A nanobody against a Bacillaceae acetyltransferase

The surface covered by our nanobody lay on an acetyltransferase from Bacillaceae, where a helix ran alongside several beta strands and hydrophobic side chains mingled with charged ones. Every structure and outcome I describe was computed from models of the interface, and none was measured.

The target sequence was: MKDKVKLRVALPEEEEILYSLYVSTRKSEFAILEWDEQQIEGLLRMQYDAQKVSYQQQFPNAKYEIIMYEDVGIGRLIAEVQQKAIRLIDIFILPEYRGRGICTTLLKELQQIAAELRLPLELNVLMGNPAQRLYERLGFVVTDETPPYLLMIWEVDR

The starting nanobody was: EVQLVESGGRLVRTGGSLRLSCAASGRSISDYSMGWFRQAPGKEREVVAAISNLINLAWHADFVKGRFTISRDNAKNTVYLQMNSLKPEDTAVYYCAAGRGLLGEDDYDYWGQGTQVTVSS

Predicted structure:
Amino acid sequence: MKDKVKLRVALPEEEEILYSLYVSTRKSEFAILEWDEQQIEGLLRMQYDAQKVSYQQQFPNAKYEIIMYEDVGIGRLIAEVQQKAIRLIDIFILPEYRGRGICTTLLKELQQIAAELRLPLELNVLMGNPAQRLYERLGFVVTDETPPYLLMIWEVDR
Amino acid sequence: EVQLVESGGRLVRTGGSLRLSCAASGRSISDYSMGWFRQAPGKEREVVAAISNLINLAWHADFVKGRFTISRDNAKNTVYLQMNSLKPEDTAVYYCAAGRGLLGEDDYDYWGQGTQVTVSS
Repeated sequence: MKDKVKLRVALPEEEEILYSLYVSTRKSEFAILEWDEQQIEGLLRMQYDAQKVSYQQQFPNAKYEIIMYEDVGIGRLIAEVQQKAIRLIDIFILPEYRGRGICTTLLKELQQIAAELRLPLELNVLMGNPAQRLYERLGFVVTDETPPYLLMIWEVDR
Repeated sequence: EVQLVESGGRLVRTGGSLRLSCAASGRSISDYSMGWFRQAPGKEREVVAAISNLINLAWHADFVKGRFTISRDNAKNTVYLQMNSLKPEDTAVYYCAAGRGLLGEDDYDYWGQGTQVTVSS
């Protein structure tokens, strides 16, 4: 698994690849609405652009990585190393790559970096998101609630 | 399977600047965490700066923060250490290393031969 999964810094010309991954990840959320493709993509472009501006304002030093599996771009990871924590801002992968331990592998590698730096690893997860169970299995603990998000923290050796 | 060759070490005066280079061959440096270590006479080897391959995180030891900067150029397959405001205590053999950890010497599998940096009063 480690040899198959890599992160690569997104290049400026790869913005449309990142957007395409975003759309592919979220497209099934709109299947019930029976909208046409152009309506869905219009909404997702607005949401993507708004998210991009929000992250740039909140996390000016964040690193944007493409998640690579066997040399294929399958998702995105955004993280920021802050003075008192490593912040995992966002992680997603394409639906067809889920359930293979890819996110678990990446999260464990982030935990190793956090341990070496003696920093906690922090994230926000949307209430009701199935990913919360994965984070709990990896030792993240809910420490605050600001609806609709939960703040979860992992620390090496408490 | 990756070979590392350091260059750029020399004698400089206190307060001077120096740039070390580490040219890699055999494999891409993007496949590894890359680190700069140093060993002064009679002392143990210590990590100076590192770049993780996982989140492209650059890390610098507290004793060099604000003075040294690690960087890499994937197109040239080369890692750099820019050293500013040099002090006599920076005198050491500097080593480039590649591996799968970040700060731990034992996590680095491939090492260069070292380049001598000497900082005079």

Residues are numbered sequentially along each chain, with no antibody numbering scheme. All mutations were in the nanobody, in its CDR2 and CDR3 binding loops. Each mutant was made from the best design so far, which I call the baseline, and was compared with it.

1. We begin with L102V, in CDR3. The leucine rested against the target's L117, and its backbone formed a hydrogen bond to the target's E116. In this nanobody, L102V reduced predicted binding. The mutant could not be placed reliably on the target, so I can only suggest that the shorter valine reached the helix less well. The starting design remained the baseline.

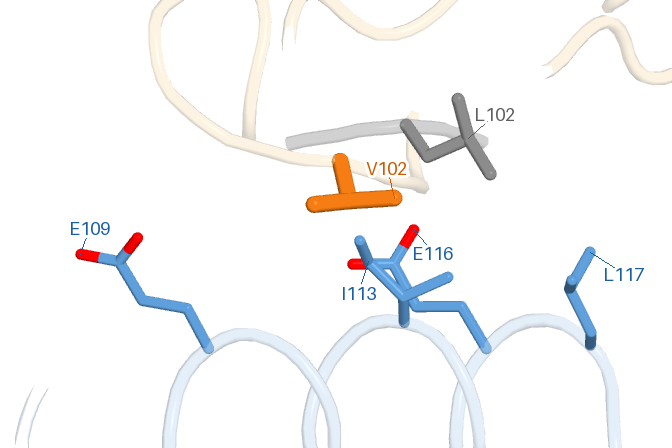
L102V is overlaid on the earlier pose, with the old side chain gray, the new one orange, and target residues E109, I113, E116 and L117 blue. In every panel, a dashed line is a polar contact in that particular model; the text goes by what most predictions agree on, which may be fewer bonds.

2. I55D replaced a CDR2 isoleucine that touched the target's L110. Versus the baseline, this mutant was predicted to be a far weaker binder, and it was dropped. No dependable binding geometry emerged. Burying an aspartate beside a leucine would strip water from its charge without supplying a partner, which was the likely problem.

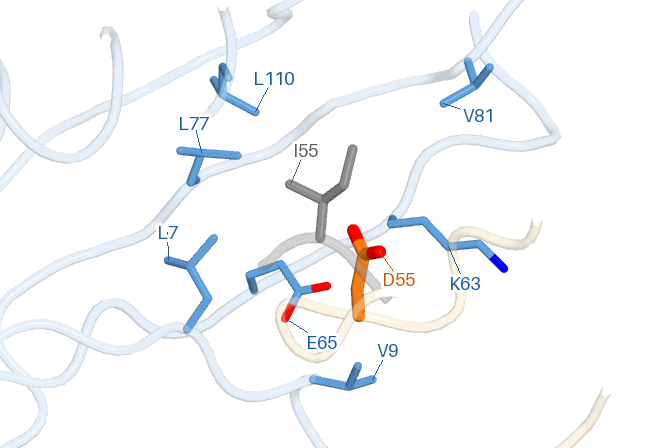
I55D is overlaid on the earlier pose, near target residues L7, E65, L77 and L110.

3. L103F changed a CDR3 leucine that lay against the target's E116 and hydrogen-bonded to it through the backbone. Here the consequence was that modelled binding worsened, so the leucine stayed. The mutant's position on the target was uncertain, though a rigid ring may have been awkward to fit beside the helix.

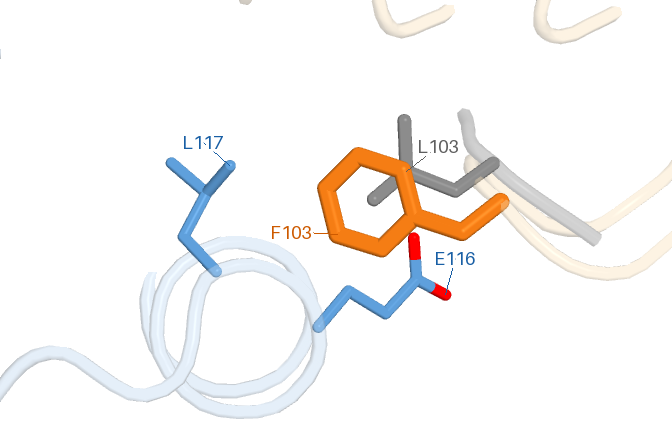
L103F is shown with target residues E116 and L117.

4. L54F made the same exchange in CDR2, where the leucine contacted the target's L7, E109, L110 and I113. It appeared to improve predicted binding greatly, and the mutant became the baseline. The nanobody shifted, with F54 now against the target's K2, V5, L106 and E109. Its I55 gained the target's L106 and E109, and its N56 gained a backbone hydrogen bond to the target's E65. Meanwhile, L102 and L103 lost their hydrogen bonds to the target's E116, and L103 stopped packing against it. The larger ring probably favored a new seating of CDR2 that outweighed those losses.

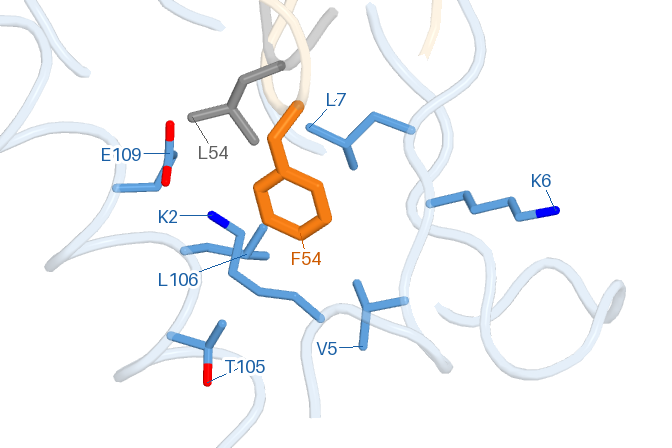
L54F is shown among target residues including K2, V5, L7, L106 and E109.

5. S52R, G101A and L103Y came together. S52, in CDR2, touched the target's I113, while in CDR3 G101 grazed the target's E116 and L103 leaned on its L117. By prediction, this combination was a large setback, and it was discarded. R52 kept I113 and formed salt bridges with the target's E109 and E116, whereas A101 and Y103 made only glancing contact. These contacts did not identify a culprit, but new salt bridges evidently guaranteed nothing.

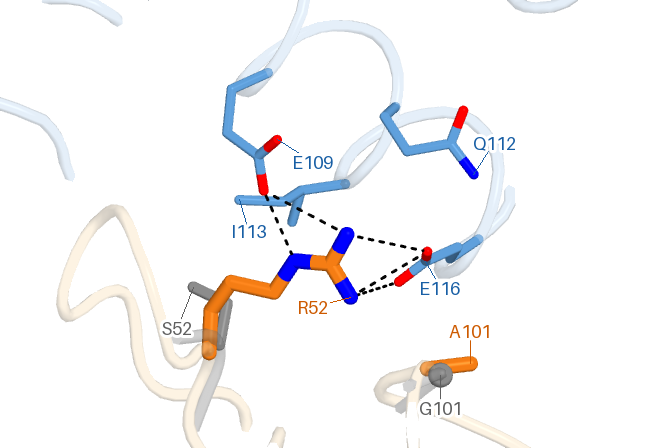
S52R and G101A are shown with target residues E109, Q112, I113 and E116.

6. The next mutant combined N56F, A58T and L102P. N56 had packed against and hydrogen-bonded to the target's E65, A58 had brushed its V81, and L102 had rested on its L117. In this nanobody, the mutations sharply reduced computed binding, and none was kept. There was no trustworthy pose to inspect. Phenylalanine lacks asparagine's polar group and proline constrains the backbone, so either could have contributed.

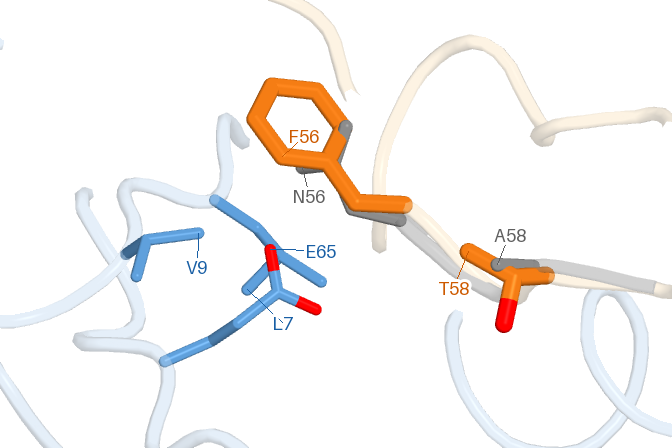
N56F and A58T are overlaid on the earlier pose, with target residues L7, V9 and E65.

7. L102I moved the branch point of the side chain resting on the target's L117. Versus the baseline, the mutant was expected to bind about equally well, and leucine was retained. I102 reached the target's I113 and E116 as well as L117. Keeping the size and hydrophobicity probably made the exchange tolerable, although the wider contact brought no clear gain.

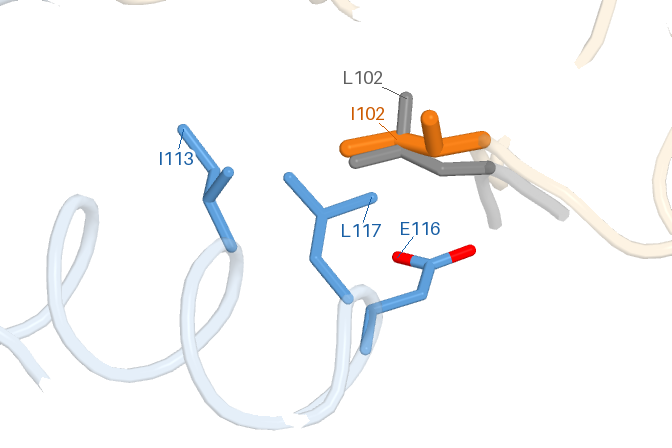
L102I is shown with target residues I113, E116 and L117.

8. S52D put an acid in place of the serine touching the target's I113. The result was that predicted binding worsened severely, and the baseline stood. The model could not settle on a placement. I would infer that a negative charge was poorly suited to a hydrophobic contact flanked by the target's E109 and E116.

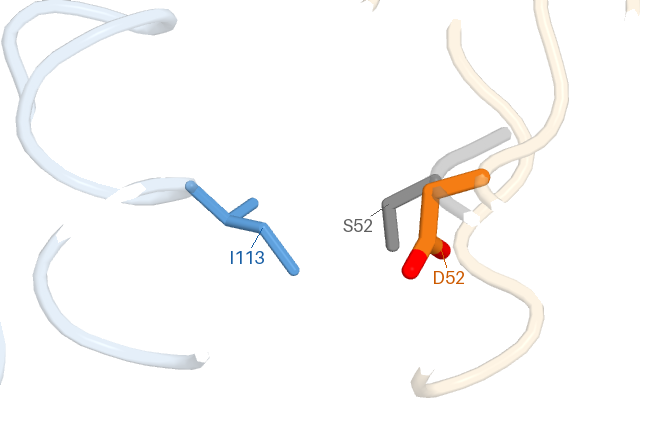
S52D is shown beside target residue I113.

9. F54Y, I55L and L103H were tested as a group. F54 lay against the target's K2, V5, L106 and E109, I55 sat among its L7, L77, L106, E109 and L110, and L103 touched its L117. The group appeared to impair modelled binding greatly and was rejected. No reliable pose was found. An added hydroxyl or a moved branch can disturb close packing, but I could not separate those effects from the histidine's.

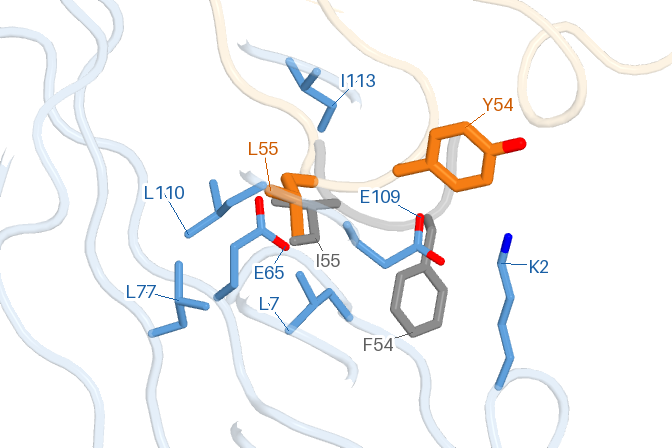
F54Y and I55L are shown with target residues including K2, L7, L77, E109 and L110.

10. L57V came with G101F and L102F. In CDR2, L57 nestled among the target's A79, E80, V81, I86 and I113, while G101 skimmed the target's E116 and L102 met its L117. This mutant was a large predicted setback and went no further. The pose shifted, leaving V57 on the target's V81 and L117, F101 on its K2, E109 and Q112, and F102 on its I113. F54 traded the target's K2 and V5 for L7, L110 and I113, and I55 lost L7. Together, the mutations may have pulled CDR2 out of its favorable seating.

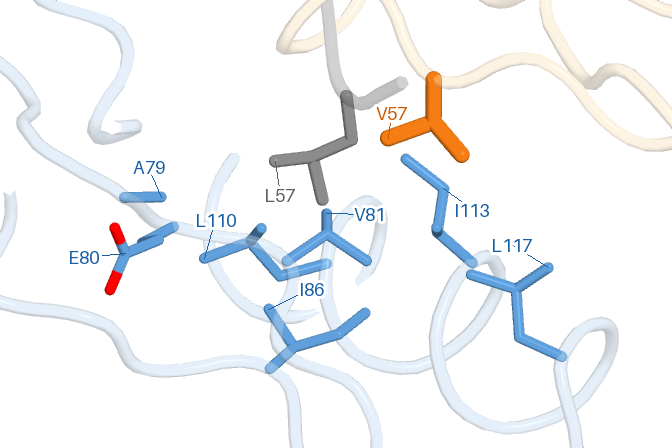
L57V is shown with target residues including A79, V81, I86, I113 and L117.

11. N56T changed only the CDR2 asparagine that packed against and hydrogen-bonded to the target's E65. In this nanobody, N56T boosted predicted binding, and it was carried into the baseline. T56 preserved the hydrogen bonding to E65, including the backbone bond, and now packed against the target's V9. Threonine probably suited this mixed patch because it offers both a hydroxyl for the acid and a methyl for the valine.

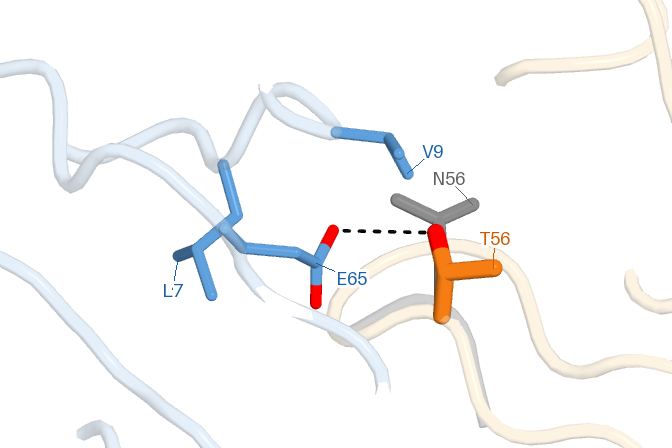
N56T is shown with target residues L7, V9 and E65.

12. L57K replaced the leucine lodged among the target's A79, E80, V81, I86 and I113. Versus the baseline, this was computed to be a much weaker binder, so L57 stayed. Its contacts could not be assigned with confidence. Despite the nearby E80, the site was mostly hydrophobic and probably a poor home for lysine's charge.

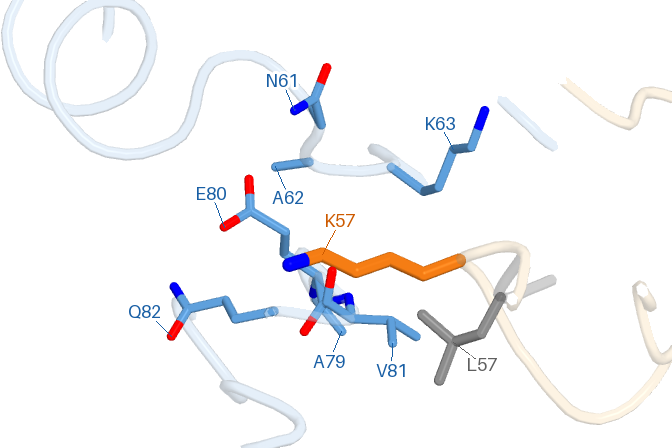
L57K is overlaid on the earlier pose, near target residues K63, A79, E80 and V81.

13. F54N, L57F and R100Y followed. F54 had contacted the target's K2, V5, L106 and E109, L57 had filled the site around its V81 and I86, and R100, in CDR3, had only brushed its E116. Here expected binding worsened greatly, and the baseline was unchanged. The complex was too uncertain to interpret. Losing the ring at 54 or crowding the site at 57 was a plausible cause, but neither mutation was tested alone.

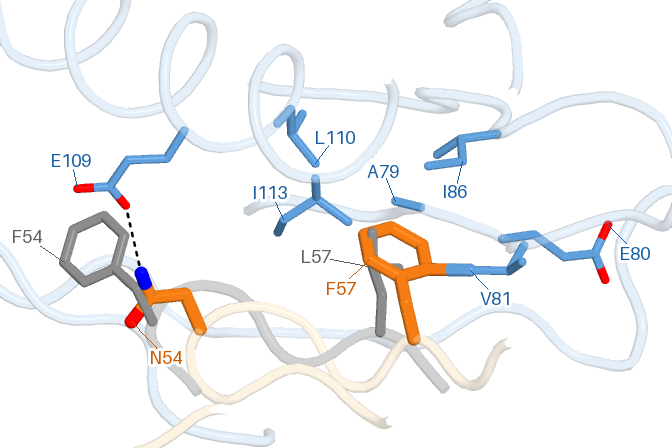
F54N and L57F are shown with target residues including V81, I86, E109, L110 and I113.

14. S52T, L102I and L103I each introduced a beta-branched side chain. In the baseline, S52 touched the target's I113, L102 its E116 and L117, and L103 its L117. The combination appeared to improve predicted binding and became the baseline. T52 kept I113, while I102 added I113 and a backbone hydrogen bond to E116. I103 made only light contact, and the nanobody's D107 came near the like-charged E116. A snugger fit along the helix may have outweighed these costs. No single mutation earned the credit, particularly as L102I alone had been neutral in an earlier baseline.

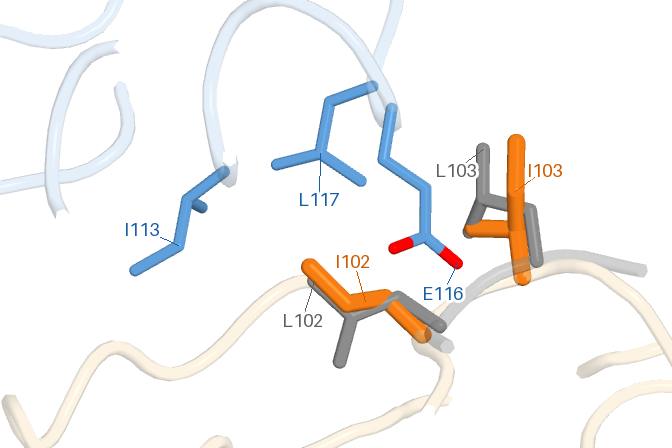
L102I and L103I are shown with target residues I113, E116 and L117.

15. T52S, F54I and I55V each made a CDR2 side chain smaller. T52 touched the target's I113, F54 its K2, V5, L106 and E109, and I55 its L7, L77, L106, E109 and L110. The models made this a major setback, and it was set aside. S52 still met I113, but I54 retained only E109, V55 lost L106, and the nanobody's I102 lost I113. Thinner hydrophobic packing was the likely explanation, though the blame could not be divided.

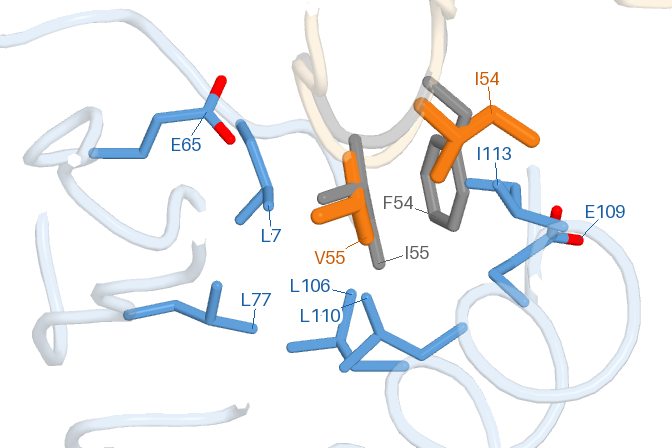
F54I and I55V are shown with target residues including L7, L77, L106, E109 and L110.

16. I102F enlarged the CDR3 residue that lay against the target's I113, E116 and L117 and made a backbone hydrogen bond to E116. In this nanobody, I102F reduced predicted binding, so isoleucine was kept. Yet F102 preserved those contacts, F54 gained the target's T105, and I103 gained packing against L117 and a backbone hydrogen bond to E116. The contacts did not explain this result.

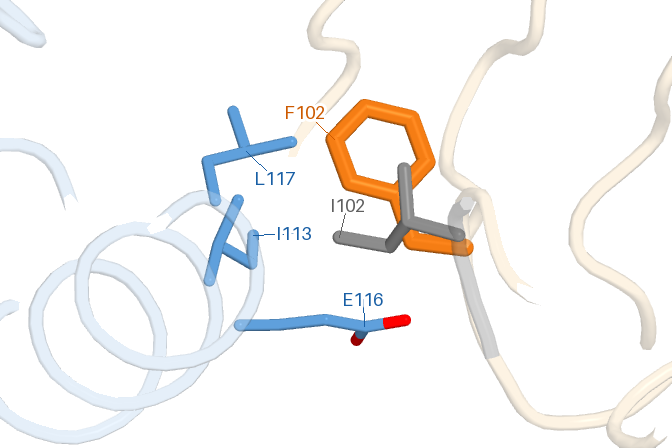
I102F is shown with target residues I113, E116 and L117.

The best design overall was mutant 14, carrying S52T, L54F, N56T, L102I and L103I. It was predicted to bind far better than the starting nanobody, and its interface was modelled with confidence.

Its sequence was: EVQLVESGGRLVRTGGSLRLSCAASGRSISDYSMGWFRQAPGKEREVVAAITNFITLAWHADFVKGRFTISRDNAKNTVYLQMNSLKPEDTAVYYCAAGRGIIGEDDYDYWGQGTQVTVSS

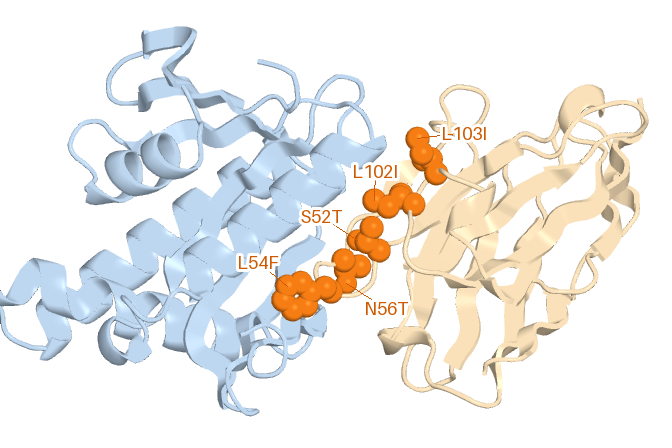
The final complex is shown with the target pale blue, the nanobody pale orange, and side chains that differ from the start as orange spheres.

So what did this target want from a binder? The predictions favored an interface carried mainly by hydrophobic CDR2 residues: phenylalanine at 54 against the target's V5 and L106, isoleucine at 55 between its strands and helix, and leucine at 57 beside its V81 and I86. They favored threonine at 56, serving both the target's E65 and V9. Along the target's helix, around I113 and L117, the preferred design had a small, uncharged residue at 52, a leucine-sized aliphatic residue at 102, and the never-mutated W59.

The predictions argued against aspartate at 52 or 55, lysine at 57, valine or phenylalanine at 102, phenylalanine at 103, and trimming several CDR2 side chains at once. Extra contacts and salt bridges also appeared in mutants that fared worse, so matching each side chain's size and polarity to its patch was the better guide to predicted binding.